Biochemist: The target is an HxlR family transcriptional regulator from Marinococcus, with this sequence: MMDPFQAHCEMEVTLAVISGKWKADIVQILSDGTPRRYGFFQKILPEVTPKILTNQLRELENAGILTRAIYPEVPVRVEYQLTEAGTGLLPILEALEIWAQSYTKKIR

The starting antibody Fv, numbered sequentially along each chain, is: VH: QVQLVQSGAEVKKPGASVKVSCKAFGYNSHIMDRHWVRQAPGQGLEWVGWIKMIDGKTNYAQKFQGRVTMTRDTSISTAYMELSRLRSDDTAVYYCARALYGTRAAYIWGQGTMVTVSS VL: DIQMTQSPSSVSASVGDRVTIACRASESIKKYLNWYQQRPGKAPQLLIYAATTLVSGVPSRFSGSGSGTDFTLTINSLQPEDFATYYCQQSYNSRTTFGGGTKLEIK

Predicted complex (target, then binder):
Amino acid sequence: MMDPFQAHCEMEVTLAVISGKWKADIVQILSDGTPRRYGFFQKILPEVTPKILTNQLRELENAGILTRAIYPEVPVRVEYQLTEAGTGLLPILEALEIWAQSYTKKIR
Amino acid sequence: QVQLVQSGAEVKKPGASVKVSCKAFGYNSHIMDRHWVRQAPGQGLEWVGWIKMIDGKTNYAQKFQGRVTMTRDTSISTAYMELSRLRSDDTAVYYCARALYGTRAAYIWGQGTMVTVSS
Amino acid sequence: DIQMTQSPSSVSASVGDRVTIACRASESIKKYLNWYQQRPGKAPQLLIYAATTLVSGVPSRFSGSGSGTDFTLTINSLQPEDFATYYCQQSYNSRTTFGGGTKLEIK
């Protein structure tokens, strides 16, 4: 996977950040600003394996799209939330959805 | 392709209740919020409320507080709106809609469900 | 709740005309203003979101402008299919509201 901070142009950065199979779904789940635990993503996305989900969340965290907050209670509470950069993806993803809705009607 | 399909037309008497369903098909159909909007004959659009499909939280327009209940069944991607203590001025087409998650504009609309309240 | 005032309530116009519809919010909604077209017997369709952004597939003769409290939908060179009712809607907060509508009729 290309490091998004080594991309040649801005479009390559965007594509690298959102190119995982589940990344758009994870961003959508966090879109209302509510912090969510790991298990919540498994519940909403039952087809994703724990390995894939963990990798997708890590890649989004490393790209600065979401934060992982750790609260030292017993048991430890871990929550994910969009960053300002991650919130900035929302209008981009919705534009892609609108385009895709129109596109799929024409070709199928 | 995302689609919303609503239950069929209903005729009710004053004082009864009606429950309208809204089933979503397509990508992310179980994640995004479902809104309910009604339109009385010859009148404008009126927001009734929304339900978050992922956690069941609701928000209702003040006018409908105490008379509307929104629920969902995530296993079949279906939202429900129940309106109780019906009156003749509740006669309307009831639409469900799925909003865009950034701007919250209502992008995908159901076909509408006519609810007629008459004696 | 944020009140949305739409004017005029109806407009008579001819094919080829330019029509402007106004929408005013009772408080700032920034750019969270959406426009819908509704043909008789049909569900509304989103035309414009975020005040100025056309939905893919909407003809370029439609345009939106404004921010804050005052917004405008403009239709340049009206076509026969444009005779419909138009609604604005604020989506700034969780208690969204619609304008009263503008019916665009053939003169």

Structural biologist: Every structure here is predicted, and every binding outcome is computed from those structures rather than measured.

Biochemist: Taking that Fv as the template, does mutating heavy asparagine 28 to tyrosine retain, exceed or fall short of its binding?

Structural biologist: It is predicted to fall far short. Heavy Asn28 hydrogen-bonds to target Gln28, whereas the tyrosine candidate has no reliable pose. The ring may be hard to accommodate, but that is an inference.

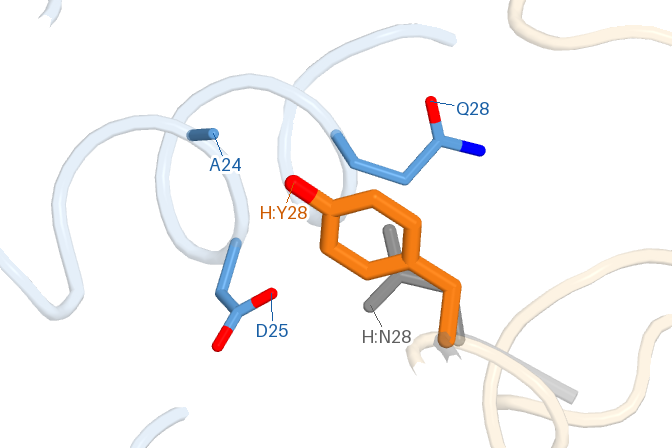
Heavy asparagine 28 to tyrosine, with the old side chain gray, the new one orange, and target Ala24, Asp25 and Gln28 blue. Throughout, dashed lines are the polar contacts of just the one model drawn; the description keeps to bonds found in a majority of the models.

Biochemist: Do heavy isoleucine 31 to glutamine and tyrosine 101 to asparagine together favour binding or disfavour it?

Structural biologist: They strongly disfavour it in the prediction. Heavy Ile31 rests against target Ile29 and Ile44, while heavy Tyr101 lies against target Gln28, Ser31, Leu90, Leu93 and Glu94. Polar amides probably suit these partly hydrophobic surfaces poorly, though the candidate's placement is uncertain.

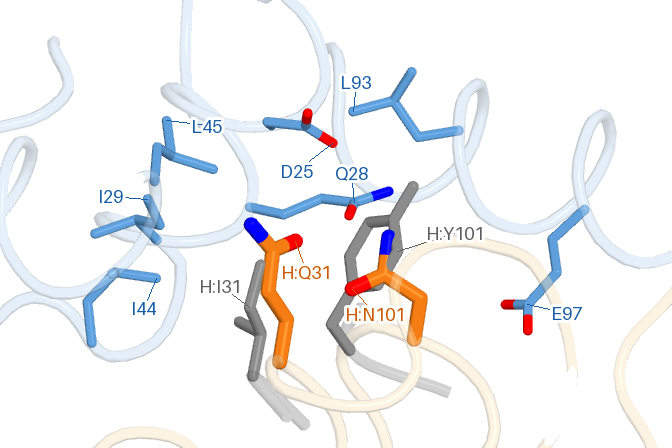
Heavy tyrosine 101 to asparagine and isoleucine 31 to glutamine, with target Gln28, Ile29, Ile44 and Leu93.

Biochemist: Is weaker binding predicted with heavy isoleucine 54 to phenylalanine and threonine 103 to histidine?

Structural biologist: Yes, weaker binding is predicted. Heavy Ile54 nestles against target Phe40 and Ile44, and heavy Thr103 hydrogen-bonds to target Glu94. Both replacements are bulkier, but without a trustworthy pose I cannot blame either.

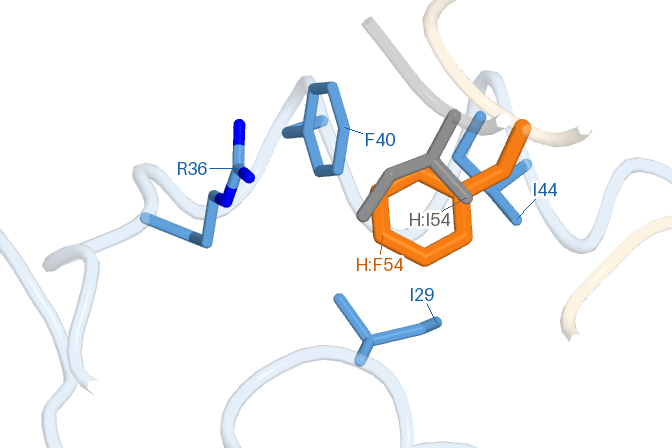
Heavy isoleucine 54 to phenylalanine, with target Ile29, Arg36, Phe40 and Ile44.

Biochemist: Suppose I mutate heavy isoleucine 54 to arginine, leucine 100 to histidine and glycine 102 to asparagine. What happens?

Structural biologist: Predicted binding decreases sharply. In the template, heavy Leu100 contacts target Glu94 and Ile98, and heavy Gly102 grazes target Leu90 and Glu94. No dependable pose emerges for the candidate. Charge beside target Phe40 and polarity beside target Ile98 could both be costly.

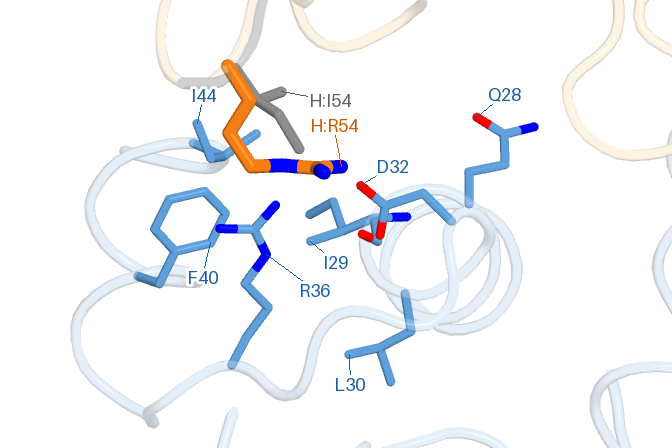
Heavy isoleucine 54 to arginine, overlaid on the template's pose, with target Ile29, Arg36, Phe40 and Ile44.

Biochemist: How does heavy isoleucine 31 to tyrosine, with tyrosine 107 to valine, stack up against the template?

Structural biologist: Roughly level, as modelled. Heavy Tyr31 keeps the contacts with target Ile29 and Ile44 and adds a hydrogen bond to Asp25. Heavy Val107 hardly reaches target Ile98 and Gln101, which tyrosine covered, and heavy Val2 loses its backbone bond to target Gln101. Gains and losses may cancel. The template stays.

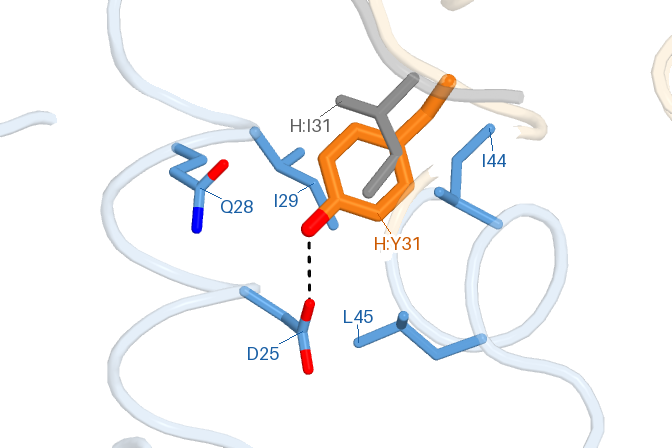
Heavy isoleucine 31 to tyrosine, with target Asp25, Ile29 and Ile44.

Biochemist: Does a candidate with heavy isoleucine 54 to methionine and light tyrosine 49 to isoleucine retain, exceed or fall short of the template's binding?

Structural biologist: It is predicted to retain it, and is not adopted. Flexible, nonpolar heavy Met54 keeps target Phe40 and Ile44 and reaches Ile29. Light position 49, in the framework, trades target Ile98 for Glu94, while heavy Met32 gains contact with target Gln28.

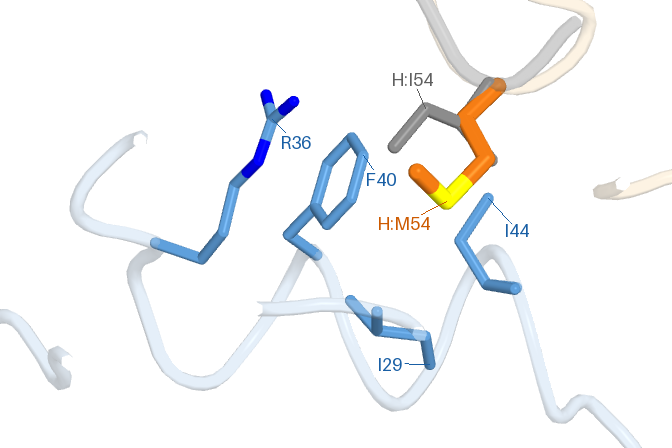
Heavy isoleucine 54 to methionine, with target Ile29, Phe40 and Ile44.

Biochemist: Is binding favoured or disfavoured by heavy tyrosine 27 to serine, tyrosine 101 to lysine and tyrosine 107 to phenylalanine?

Structural biologist: Heavily disfavoured, by the computation. Serine removes the side chain that packs against and hydrogen-bonds to target Asp25. Lysine would bring charge near target Leu90 and Leu93, while phenylalanine drops only a hydroxyl. The pose is unresolved, and these effects cannot be separated.

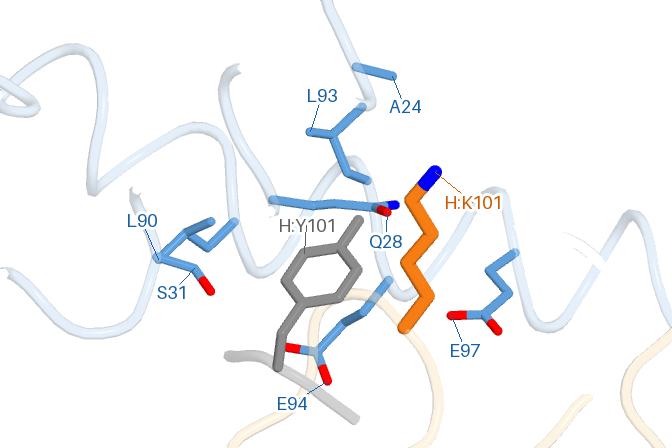
Heavy tyrosine 101 to lysine, overlaid on the template's pose, with target Leu90, Leu93 and Glu94.

Biochemist: Would you expect heavy lysine 52 to tyrosine to bind less well than the template?

Structural biologist: Yes, much weaker binding is expected. Heavy Lys52, in CDR-H2, forms a salt bridge with target Asp32 that neutral tyrosine cannot make. The candidate has no convincing pose, so either lost charge or added bulk could be responsible.

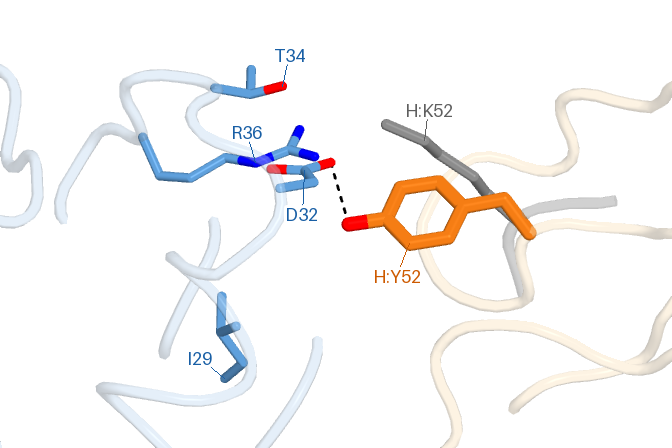
Heavy lysine 52 to tyrosine, with target Asp32, Thr34 and Arg36.

Biochemist: What happens if I introduce heavy arginine 34 to isoleucine and glycine 102 to valine?

Structural biologist: Predicted binding increases, and this becomes the template. Where glycine only brushed the surface, heavy Val102 packs against target Leu90, Pro91 and Glu94, and its backbone bonds to that glutamate. Neighbouring contacts shift, with heavy Tyr101 losing its bond to target Leu93. Neither residue at heavy 34 makes steady contact, so valine is the likelier contributor, though it is not tested alone.

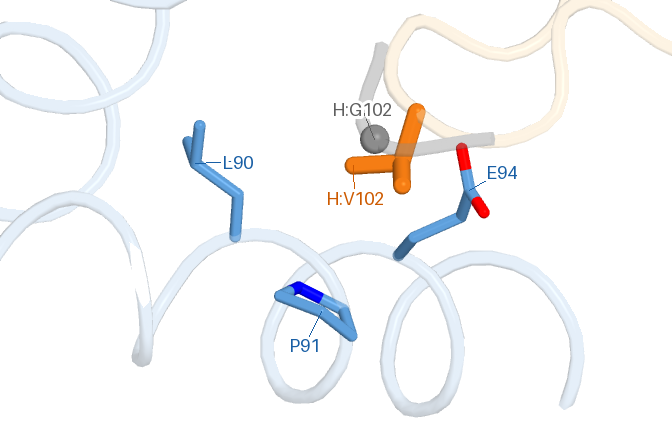
Heavy glycine 102 to valine, with target Leu90, Pro91 and Glu94.

Biochemist: How do heavy asparagine 28 to lysine and methionine 32 to arginine compare with this template?

Structural biologist: About level in the prediction, so neither is kept. Heavy Lys28 swaps a hydrogen bond to target Gln28 for a salt bridge with Glu47 and packing against Trp22, Asp25 and Leu45. Heavy Arg32, unlike methionine, reaches target Gln28 and Glu97. However, heavy Tyr27 lets go of target Asp25, perhaps offsetting those gains.

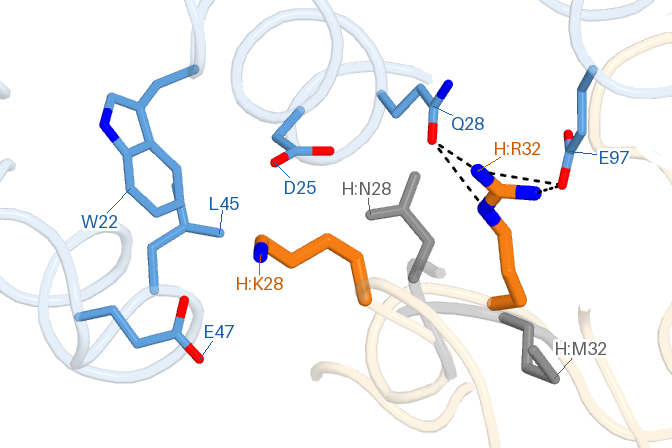
Heavy asparagine 28 to lysine and methionine 32 to arginine, with target Trp22, Gln28, Glu47 and Glu97.

Biochemist: Does heavy methionine 32 to arginine alone match, exceed or fall short of the template?

Structural biologist: It matches it in computed binding, and the template stands. Arginine again hydrogen-bonds to target Gln28 and pairs with Glu97, while heavy Ile31 loses contact with target Gln28. A new salt bridge may only just repay the cost of stripping water from its charges.

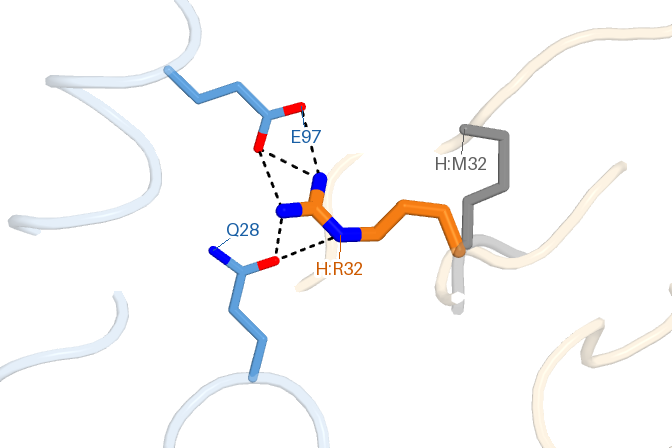
Heavy methionine 32 to arginine, with target Gln28 and Glu97.

Biochemist: Do heavy isoleucine 54 to leucine, tyrosine 101 to leucine and threonine 103 to serine favour binding or disfavour it?

Structural biologist: They are predicted to favour it, and all three enter the template. Heavy Leu54 still covers target Ile29, Phe40 and Ile44, and heavy Ser103 preserves threonine's hydrogen bonds to target Glu94. Heavy Leu101 touches target Ser31 and Leu90 and keeps its backbone bond to Glu94, but gives up the ring's other contacts. The contacts do not explain the gain.

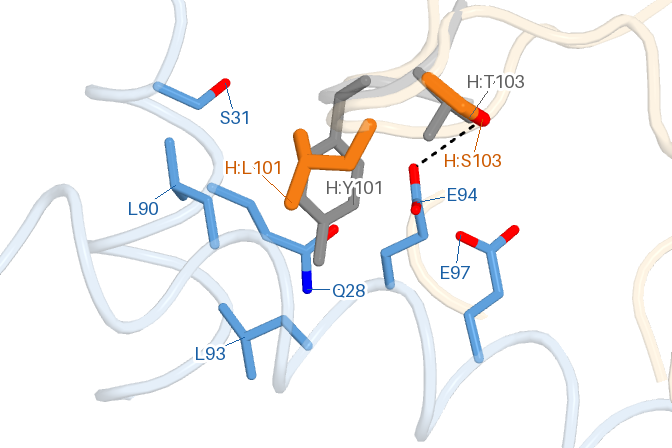
Heavy tyrosine 101 to leucine and threonine 103 to serine, with target Ser31, Leu90 and Glu94.

Biochemist: Would weaker binding be expected from heavy tyrosine 107 to asparagine?

Structural biologist: Yes, that is the prediction. Heavy Tyr107 lies against target Ile98 and Gln101 and bonds to the Ile98 backbone. Asparagine offers only a hydrogen bond to target Gln101, and heavy Val2 loses its own bond there. The ring's packing seems useful, although valine was tolerated earlier alongside heavy Tyr31.

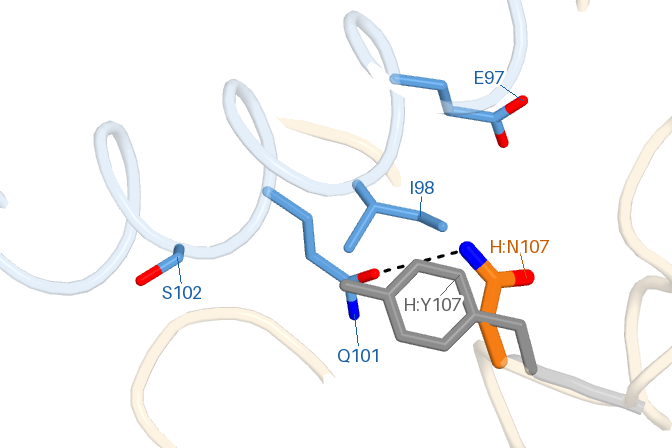
Heavy tyrosine 107 to asparagine, with target Ile98 and Gln101.

Biochemist: Say I introduce heavy asparagine 28 to aspartate, histidine 30 to isoleucine and leucine 101 to histidine. What happens?

Structural biologist: Modelled binding drops steeply. Heavy Asn28 hydrogen-bonds to target Asp25 and Gln28, whereas aspartate puts negative charge beside Asp25, probably repelling it. Heavy Ile30 still touches target Ile44 but cannot bond to its backbone, and heavy His101 loses the packing against target Ser31 and Leu90. Any of these could contribute.

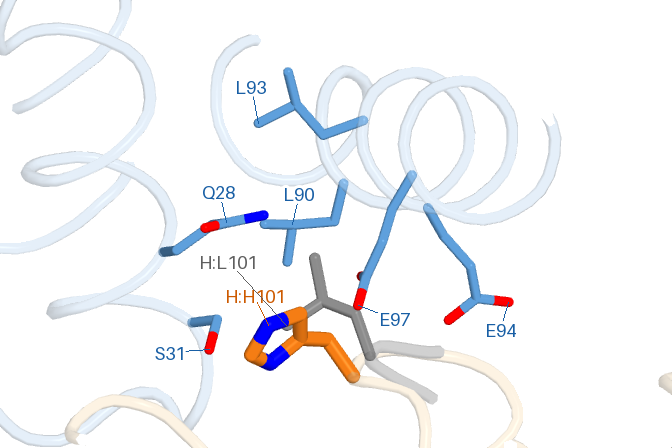
Heavy leucine 101 to histidine, with target Ser31, Leu90 and Glu94.

Biochemist: How does a candidate with heavy asparagine 28 to leucine, lysine 57 to leucine and arginine 98 to lysine stack up?

Structural biologist: Roughly level in predicted binding, leaving the template unchanged. Heavy Leu28 replaces hydrogen bonds to target Asp25 and Gln28 with packing, suggesting those bonds are dispensable. Heavy Lys98 preserves the salt bridge to target Glu97, and heavy 57 has no lasting contact either way.

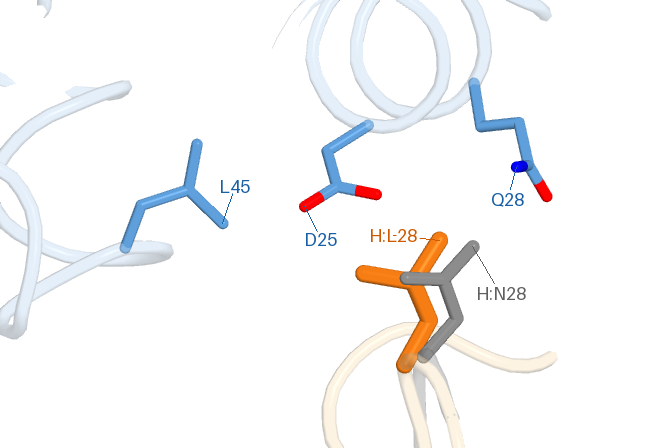
Heavy asparagine 28 to leucine, with target Asp25, Gln28 and Leu45.

Biochemist: With heavy histidine 30 to leucine and serine 103 to histidine, is the template's binding retained, exceeded or reduced?

Structural biologist: Retained, as computed, so the template holds. Heavy Leu30 loses the bond to target Ile44 and most of the packing. Heavy His103 maintains the hydrogen bonds to target Glu94 and also leans against it, possibly compensating.

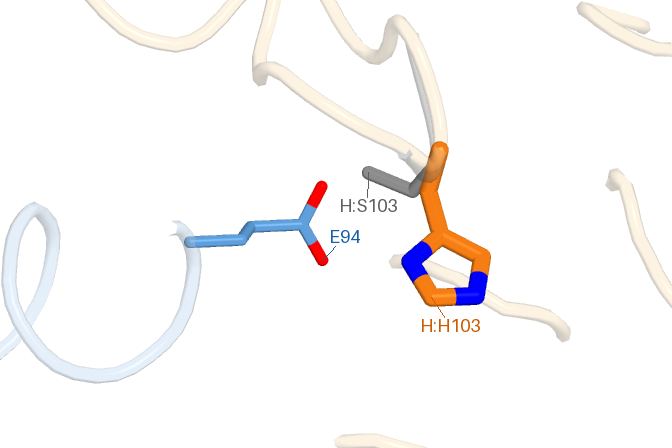
Heavy serine 103 to histidine, with target Glu94.

Biochemist: On the current template, does heavy methionine 32 to arginine favour binding or disfavour it?

Structural biologist: Here it is predicted to favour it, and is carried forward. Methionine makes no steady contact, while arginine forms a salt bridge with target Glu97, although heavy Tyr27 loses its bond to target Asp25. This mutation was neutral before heavy 54, 101 and 103 changed, so its value apparently depends on its surroundings.

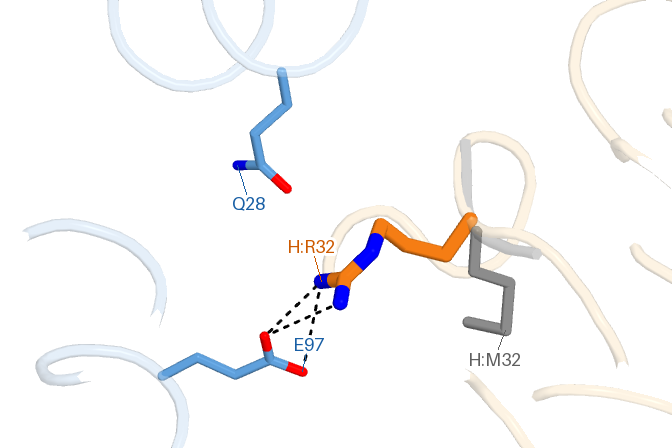
Heavy methionine 32 to arginine, with target Gln28 and Glu97.

Biochemist: Is weaker binding expected with heavy histidine 30 to glycine, arginine 32 to glutamine and valine 102 to glycine?

Structural biologist: Yes, far weaker binding is expected. Heavy Gly30 loses target Ile44, heavy Gln32 reduces the salt bridge with target Glu97 to a hydrogen bond, and heavy Gly102 gives up packing against target Leu90, Pro91 and Glu94. The glycines may also loosen the loops.

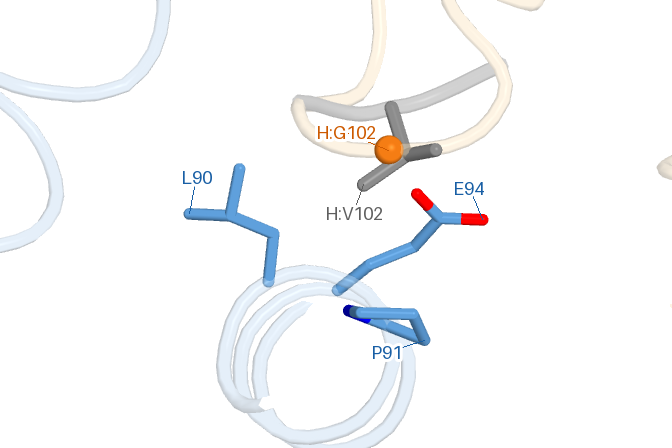
Heavy valine 102 to glycine, with target Leu90, Pro91 and Glu94.

Biochemist: Which candidate is best overall?

Structural biologist: The template carrying heavy Arg32, Ile34, Leu54, Leu101, Val102 and Ser103. It is predicted to bind far better than the starting Fv, with moderate confidence in its interface. Its sequence is: VH: QVQLVQSGAEVKKPGASVKVSCKAFGYNSHIRDIHWVRQAPGQGLEWVGWIKMLDGKTNYAQKFQGRVTMTRDTSISTAYMELSRLRSDDTAVYYCARALLVSRAAYIWGQGTMVTVSS VL: DIQMTQSPSSVSASVGDRVTIACRASESIKKYLNWYQQRPGKAPQLLIYAATTLVSGVPSRFSGSGSGTDFTLTINSLQPEDFATYYCQQSYNSRTTFGGGTKLEIK

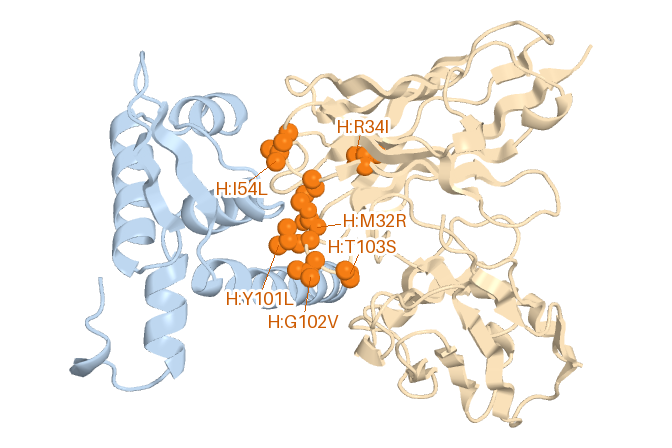
The whole final complex, target pale blue and binder pale orange, with side chains that differ from the start as orange spheres.

Biochemist: What does this target want from a binder?

Structural biologist: The predictions favour nonpolar packing flanked by matched charges, almost all from the heavy chain. In CDR-H3, heavy Leu101 and Val102 cover target Leu90, Pro91 and Leu93, while their backbones and heavy Ser103 hydrogen-bond to target Glu94. Heavy Leu100, heavy Tyr107 and light Tyr49 cover target Ile98. The patch at target Ile29, Phe40 and Ile44 suits heavy Ile31 and an aliphatic residue at heavy 54, with heavy His30 alongside.

For charge, they favour heavy Lys52 opposite target Asp32, and heavy Arg32 plus arginine or lysine at heavy 98 opposite target Glu97. Heavy Asp55 pairs with target Arg36 but is never varied.

Single mutations argue against tyrosine at heavy 28 or 52 and asparagine at heavy 107. Less certainly, combined mutations argue against an acid near target Asp25, strongly polar or charged residues at heavy 31, 54, 100 and 101, and glycine where a side chain supplies packing.